# Substitutions in a minibinder against a Birc5-like protein

The target is a Microgastrinae protein, or possibly one domain of it, similar to rat Birc5 (baculoviral IAP repeat-containing protein 5).

Target sequence: MDQFVSTDSMFWKRNRLETYKYWPFKSNAPCNPESMAAAGFFATGGKTEPDSVECFMCNKPMDGWEETDNPWEEHVRHQKDCKYILLNKPDESSWTVEELYDLTKEFCVKEVERTMKKYKSSMNIESEDLRSHIPSVVKNNFKNKKYHS

Starting minibinder: PPLTAAERERIAARMQAIIARMMQTTDPERFDALDRQLDDALRESDGTVVLNPPALIFLAMNIMRKLQ

A model of the two together, with the target as the first chain:
């Protein structure tokens, strides 16, 4: 029963780094596990989706990485409002107590939001099941992937 | 006026000492008394101090404990 963020939380860079078991690029590439973890990402896709990641703070899912990508710059480009990115201090040892408080409070807010979004999605999936025979492609031309909406 | 570097170092050392005692106590009342002292030191710091890694991690966990 993990009710609290603990020493094994994705909040901490060292734990994010440990998630890169199947990362496709070598450590000397610009897009490497250390740079990914420093940018706030941890691996989520396992062996089948080895470059699938998520930010610990903003929960932004990302994939489709290239060997020459700069993970921090890609994070800024895709989610410039992320509090971790706005702090711009990937070295945790340099954080002031105020900066720690700001990140910790936002982390807790995002975890509550994530829980509520999951609950709402479960309700929507049940409603969508009733409407599953309605063509969803023609008028909206949309893709309802988690990473694109 | 802003805190000097010497003042920040003194407050950081105080906070780290309080945290060390909190990590060692099993008495809930003593823990709560130390937590209040930590809050006082935090206010005195105006949030400007940097803590060593073990104290930083403990502080994050203590913040989350109090928010949840």
């Amino acid at each position: 029963m993990d009710q609290f963020v603990s020493t094994d939380s994705m909040f901490w860079k060292r734990n994010r780094l440990e998630t890169y078991k199947y990362w496709p690029f070598k450590s000397n590439a610009p897009c490497n596990p250390e740079s990914m973890a420093a940018a706030g990402f941890f691996a989520t896709g396992g062996k089948t989706e080895p470059d699938s990641v998520e930010c610990f703070m903003c929960n932004k899912p990302m994939d489709g990485w290239e060997e020459t990508d700069n993970p921090w710059e890609e994070h800024v480009r895709h989610q410039k409002d992320c509090k971790y990115i706005l702090l711009n201090k990937p070295d945790e040892s340099s954080w002031t107590v105020e900066e720690l408080y700001d990140l910790t409070k936002e982390f807790c807010v995002k975890e509550v939001e994530r829980t509520m979004k999951k609950y709402k999605s479960s309700m929507n999936i049940e409603s969508e099941d009733l409407r599953s025979h309605i063509p969803s492609v023609v008028k909206n031309n949309f893709k309802n992937k988690k990473y694109h909406s | 006026p802003p805190l000097t570097a010497a003042e920040r170092e003194r407050i950081a050392a105080r906070m780290q000492a309080i945290i060390a005692r909190m990590m060692q106590t099993t008495d809930p009342e003593r823990f709560d008394a130390l937590d209040r002292q930590l809050d006082d030191a935090l206010r005195e710091s105006d949030g400007t101090v940097v803590l060593n890694p073990p104290a930083l991690i403990f502080l994050a966990m203590n913040i989350m404990r109090k928010l949840q």

Every structure and binding outcome here was computed, and none was measured.

## Trial 1: L51Q and I63V

Together, L51Q and I63V were predicted to destabilize the complex severely. In the starting binder, loop residue L51 rested against target V97, while I63 in helix 3 met target Y101 and T104. The variant could not be placed reliably. Making one hydrophobic side chain polar and shortening another may have weakened packing at either site.

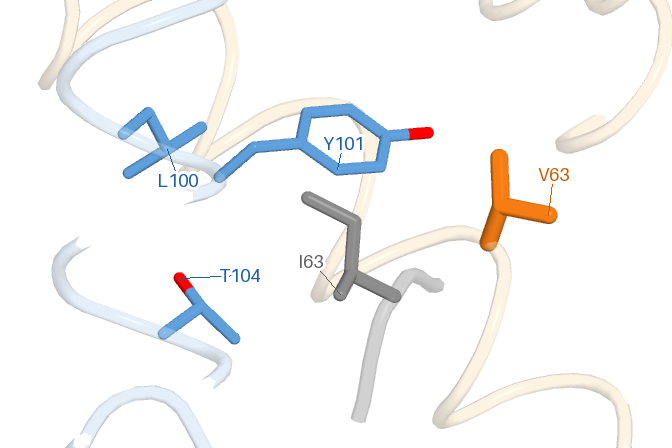
I63V overlaid on the earlier pose, with the old side chain gray, the new one orange and target L100, Y101 and T104 blue. The close-ups each come from a single predicted structure, whose polar contacts are dashed; only those that persist from model to model count as bonds in the text.

## Trial 2: L42Y

L42Y was predicted to stabilize the complex and was carried forward. At this helix 2 position, both leucine and tyrosine lay against target V97 and Y101. The aromatic ring may have covered that patch better, though the unchanged partners offered no clear explanation.

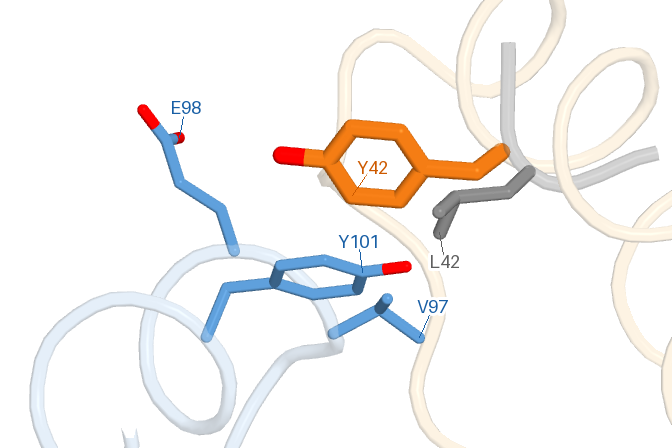
L42Y beside target V97, E98 and Y101.

## Trial 3: L56H and A60L

Combining L56H with A60L greatly destabilized the modelled complex, leaving its arrangement uncertain. In helix 3 of the best design so far, L56 touched target L100, and A60 sat against target W12 and L100. Leucine may have crowded the space that alanine filled, although the more polar histidine could also have contributed.

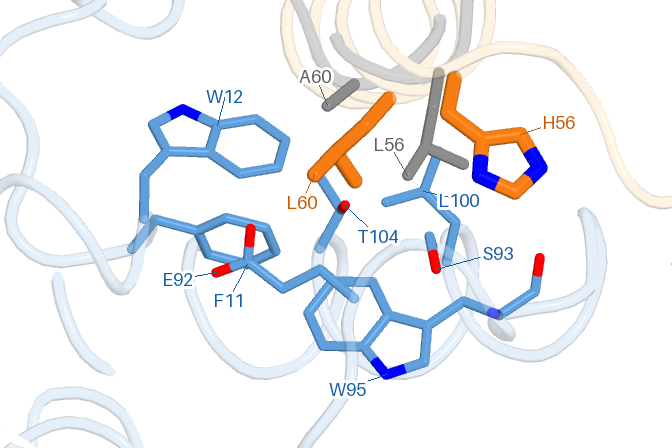
A60L and L56H superimposed on the earlier pose, near target W12, W95 and L100.

## Trial 4: T48N and A60Y

T48N with A60Y brought a large predicted destabilization. Binder loop residue T48 had only grazed target T96, whereas A60 had nestled against target W12 and L100. The bulky tyrosine was therefore the likelier cause, but no dependable structure of the variant complex emerged to check this.

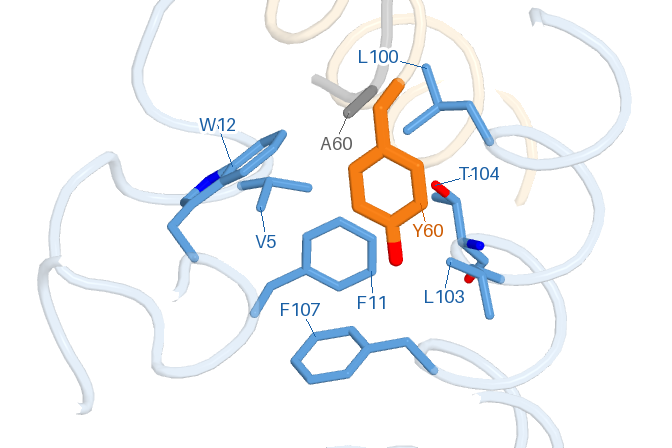
A60Y laid over the earlier pose, among target W12, L100, L103 and T104.

## Trial 5: A60V and M61V

The neighbouring substitutions A60V and M61V were predicted to destabilize the complex sharply, and the binder's placement became unreliable. Its M61 had made only marginal contact with target V5. Even valine may be too large beside target W12 and L100, and two adjacent beta-branched residues could also have strained helix 3.

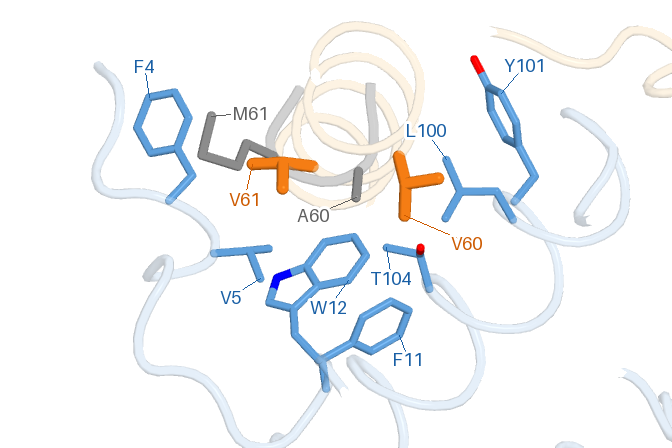
A60V and M61V on the earlier pose, with target V5, W12 and L100.

## Trial 6: L51F and L67F

With L51F and L67F, the computed complex was strongly destabilized. Binder L51 had contacted target V97, and L67, at the end of helix 3, had met target K105 and C108. The new contacts could not be trusted. Since phenylalanine is also hydrophobic, size or shape was a plausible problem at one or both sites.

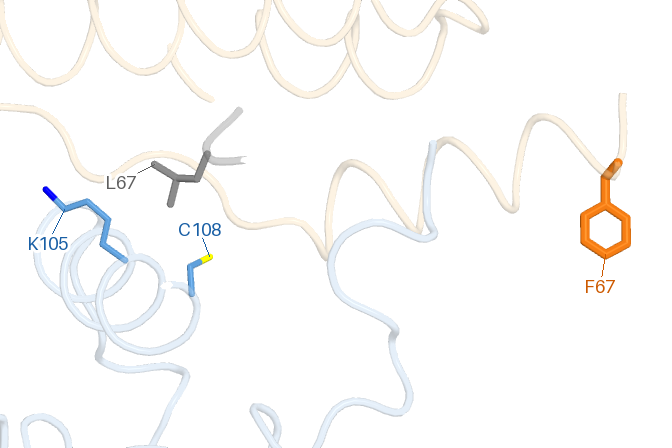
L67F overlaid on the earlier pose beside target K105 and C108.

## Trial 7: D46R and L56R

D46R and L56R were predicted to stabilize the complex, and both joined the best design so far. Binder R56 kept leucine's contact with target L100 and added target W12, whose aromatic ring suits arginine's long chain and positive charge. Loop position 46 still only brushed target E98, but replacing aspartate may have eased charge repulsion. Binder Y42 also gained contact with that glutamate. Neither substitution was tested alone.

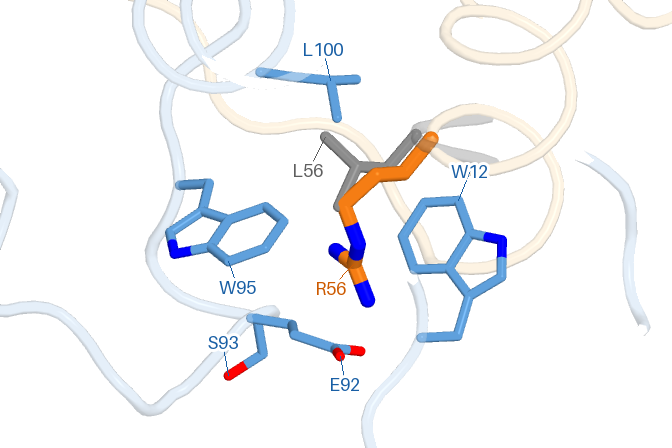
L56R with target W12, E92 and L100.

## Trial 8: V49D and R56G

V49D plus R56G heavily destabilized the predicted complex, which had no well-defined arrangement. Binder V49 had held target V97 through both packing and a backbone hydrogen bond, so aspartate put a charge at a hydrophobic loop contact. Glycine removed the side chain that met target W12 and L100, and it tends to loosen helices. Either could explain the loss.

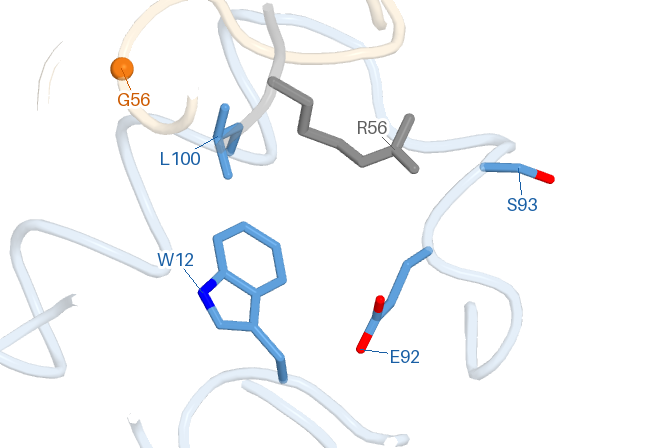
R56G mapped onto the earlier pose, near target W12, E92 and L100.

## Trial 9: M15V

On its own, M15V was predicted to destabilize the complex. Methionine just reached target V97 from binder helix 1, while valine made no consistent target contact. Binder Y42 also lost its contact with target E98, suggesting that M15 helped support nearby interface residues.

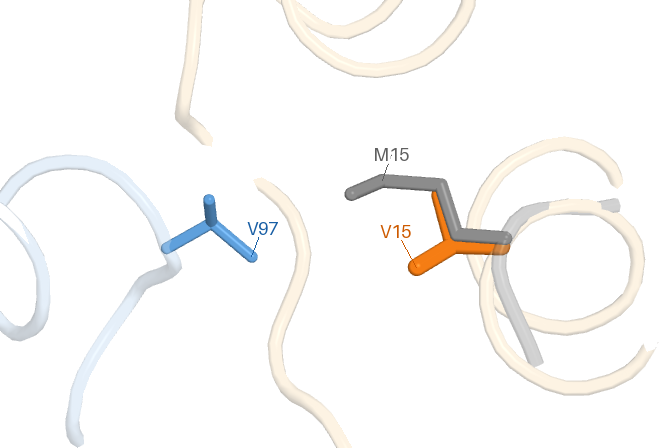
M15V and target V97.

## Trial 10: G47N and L67D

A large predicted destabilization followed G47N and L67D, with no trustworthy placement of the binder. Its G47 backbone had hydrogen-bonded to target T96 and the backbone of target E98, possibly in a loop shape that favors glycine. Aspartate, meanwhile, replaced the leucine lying along target K105 and C108 with a short, charged group. The two effects could not be separated.

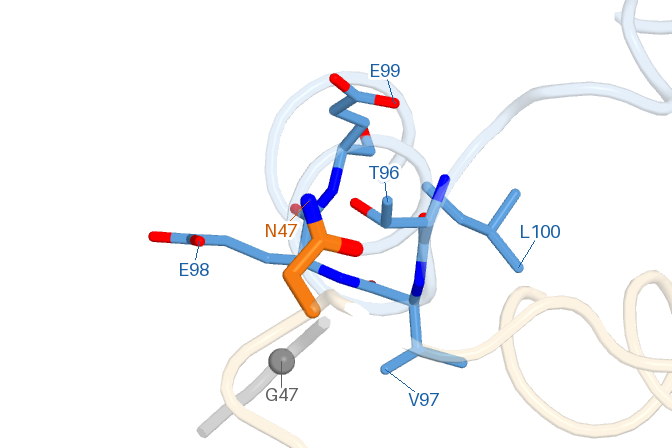
G47N superimposed on the earlier pose beside target T96, V97 and E98.

## Trial 11: Y42V and R46Q

Y42V and R46Q left predicted stability about the same and were not kept. Binder Y42 had touched target V97 and E98, whereas valine touched V97 and Y101. Position 46 stayed at the fringe of target E98. Binder L59 picked up target Y101, perhaps offsetting the loss of the ring.

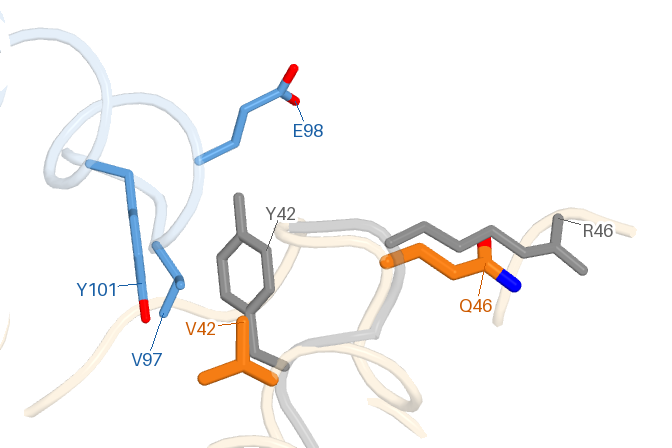
Y42V and R46Q near target V97, E98 and Y101.

## Trial 12: Q68L

Q68L made little difference to the modelled complex's stability, so glutamine stayed. The binder's terminal residue traded contact with target F4 for target C108, apparently an even exchange.

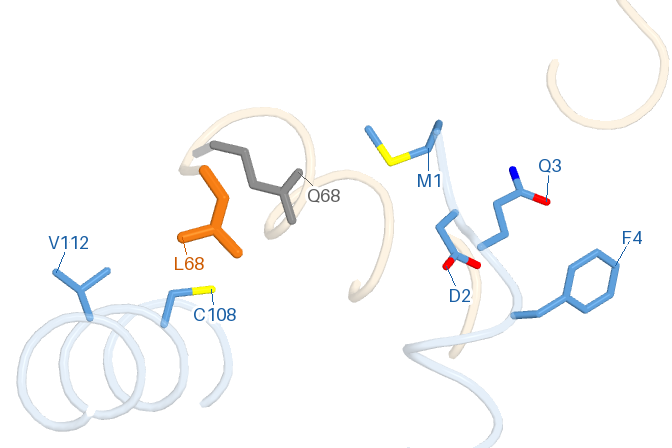
Q68L with target D2, F4 and C108.

## Trial 13: I63V and M64F

Pairing I63V with M64F was predicted to destabilize the complex. Binder V63 retained target Y101 and T104 and added K105. F64 kept target F4 and C108 and gained Q3, but lost methionine's contacts with T104 and F107. Binder R56 also parted from target W12, and binder L67 from target K105, although binder M15 gained packing with target V97. The rigid ring, the shorter valine or both may have shifted helix 3.

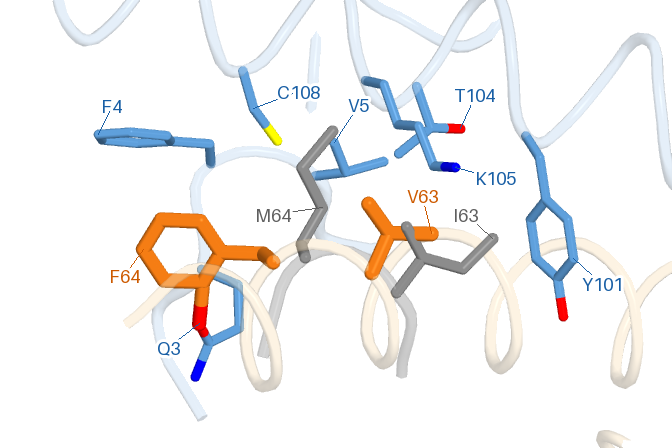
M64F and I63V among target F4, Y101, T104 and C108.

## Trial 14: L51F and R56N

L51F and R56N severely destabilized the computed complex, leaving the new contacts unresolved. Asparagine probably lacked the hydrocarbon surface that binder R56 offered target W12 and L100. L51F, beside target V97, had also featured in trial 6, which cast suspicion on it without isolating it.

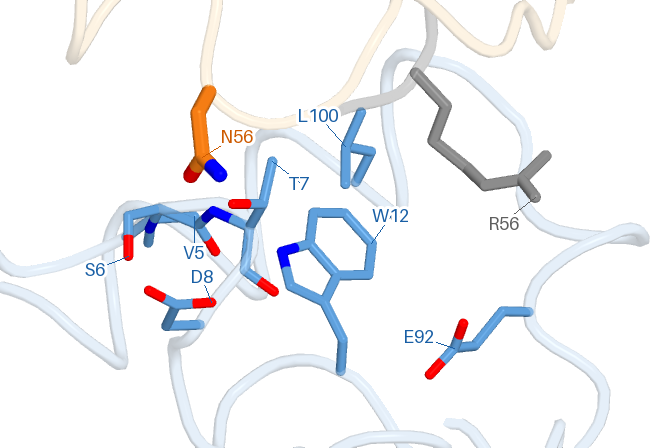
R56N laid over the earlier pose, with target W12, E92 and L100.

## Trial 15: P53E and M64A

P53E and M64A were predicted to stabilize the complex, and both were carried forward. Early in helix 3, proline had made no lasting target contact, whereas E53 formed a salt bridge with target R14. A64 gave up target F4, T104, F107 and C108 and touched V5 instead. Binder Y42 regained target Y101, and binder R56 reached target E92. The salt bridge was an appealing explanation, but alanine may also have let the helix settle differently.

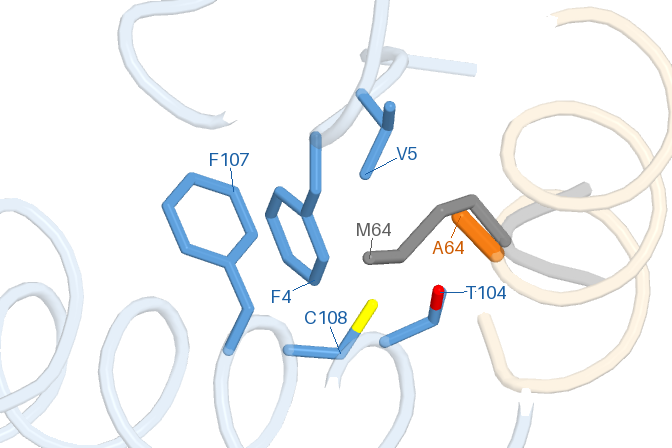
M64A beside target F4, V5, T104, F107 and C108.

## Trial 16: Y42D

Predicted stability was essentially unchanged by Y42D, which was not adopted. Tyrosine had covered target V97, E98 and Y101, while aspartate merely skimmed V97. The binder's loop may have compensated, as G47 gained a backbone hydrogen bond with target V97 and V50 met target S94.

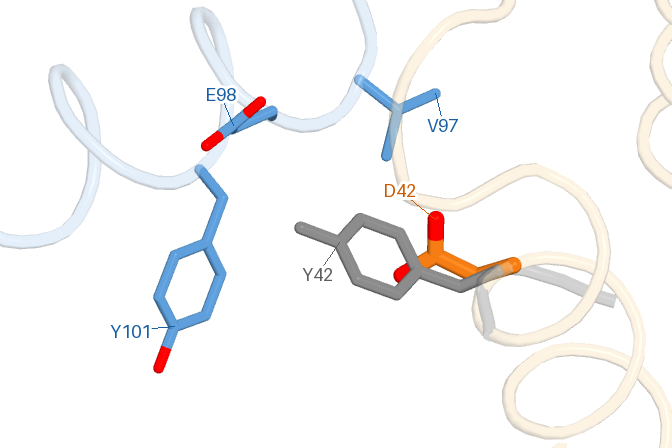
Y42D near target V97, E98 and Y101.

## Trial 17: R56T and I63K

R56T with I63K was predicted to be roughly neutral, and the best design so far stood. Threonine kept target W12 and L100 but lost E92. Lysine preserved isoleucine's contacts with target Y101 and T104, presumably through its hydrocarbon stem. The loop contacts gained in trial 16 reappeared, while binder Y42 and V49 lost packing with target E98 and V97, respectively.

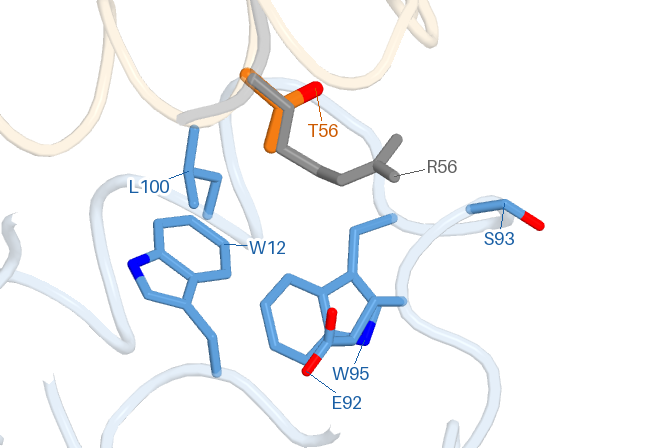
R56T with target W12, E92 and L100.

## Trial 18: L59K

L59K neither stabilized nor destabilized the modelled complex appreciably and was set aside. Like leucine, lysine reached target V97 and L100 from helix 3. The same extra loop contacts formed, and binder M15 met target V97. These gains may have balanced the contacts that binder Y42, R56 and A64 lost with target Y101, E92 and V5, respectively.

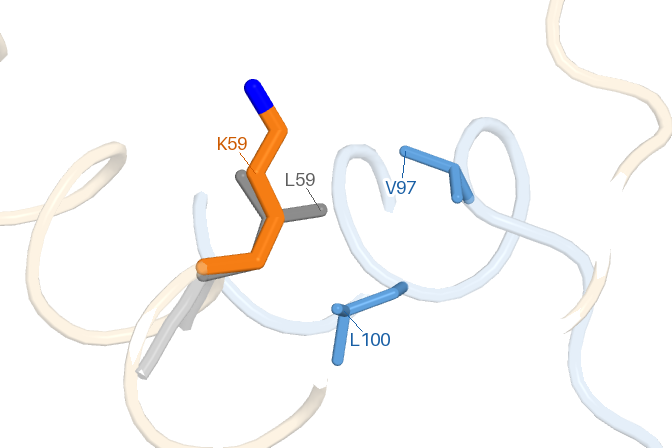
L59K beside target V97 and L100.

## The design with L42Y, D46R, P53E, L56R and M64A

The best design overall came from trial 15. It was predicted to form a far more stable complex than the start, with a confidently modelled interface.

Final sequence: PPLTAAERERIAARMQAIIARMMQTTDPERFDALDRQLDDAYRESRGTVVLNEPARIFLAMNIARKLQ

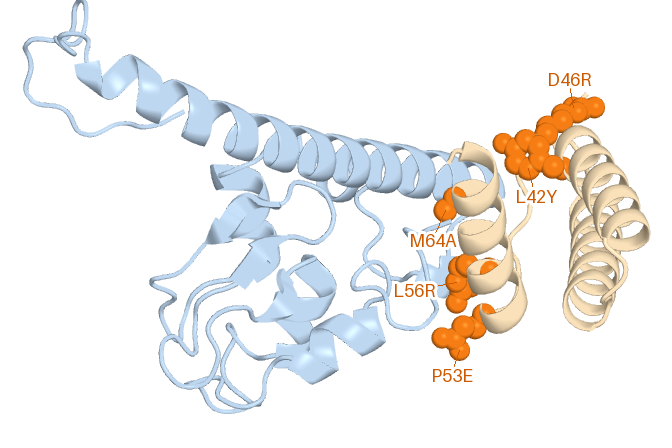
The final complex, with the target pale blue, the binder pale orange and side chains that differ from the start as orange spheres.

## What this target wants from a binder

The predictions favor a loop and a helix covering target W12, V97, L100, Y101 and T104. In the binder's loop, G47 and V49 supply backbone hydrogen bonds to target residues T96 to E98, with V49, V50 and L51 adding aliphatic packing. In helix 3, they favor a small A60 against target W12 and L100, and leucine at 67 against target K105 and C108. Binder E53 near target R14 and binder R56 near target W12 and E92 were also favored, though they arrived alongside A64 and R46, respectively.

Other binder positions were more forgiving. Tyrosine improved on leucine at 42, yet smaller residues later matched it. Lysine was tolerated at 59, as were leucine at 68 and the pairing of T56 with K63.

The predictions argue against shortening binder M15 to valine. They also disfavor enlarging A60, replacing G47 or L51, placing aspartate at 49 or 67, and combining V63 with F64, although all of these warnings rest on paired substitutions.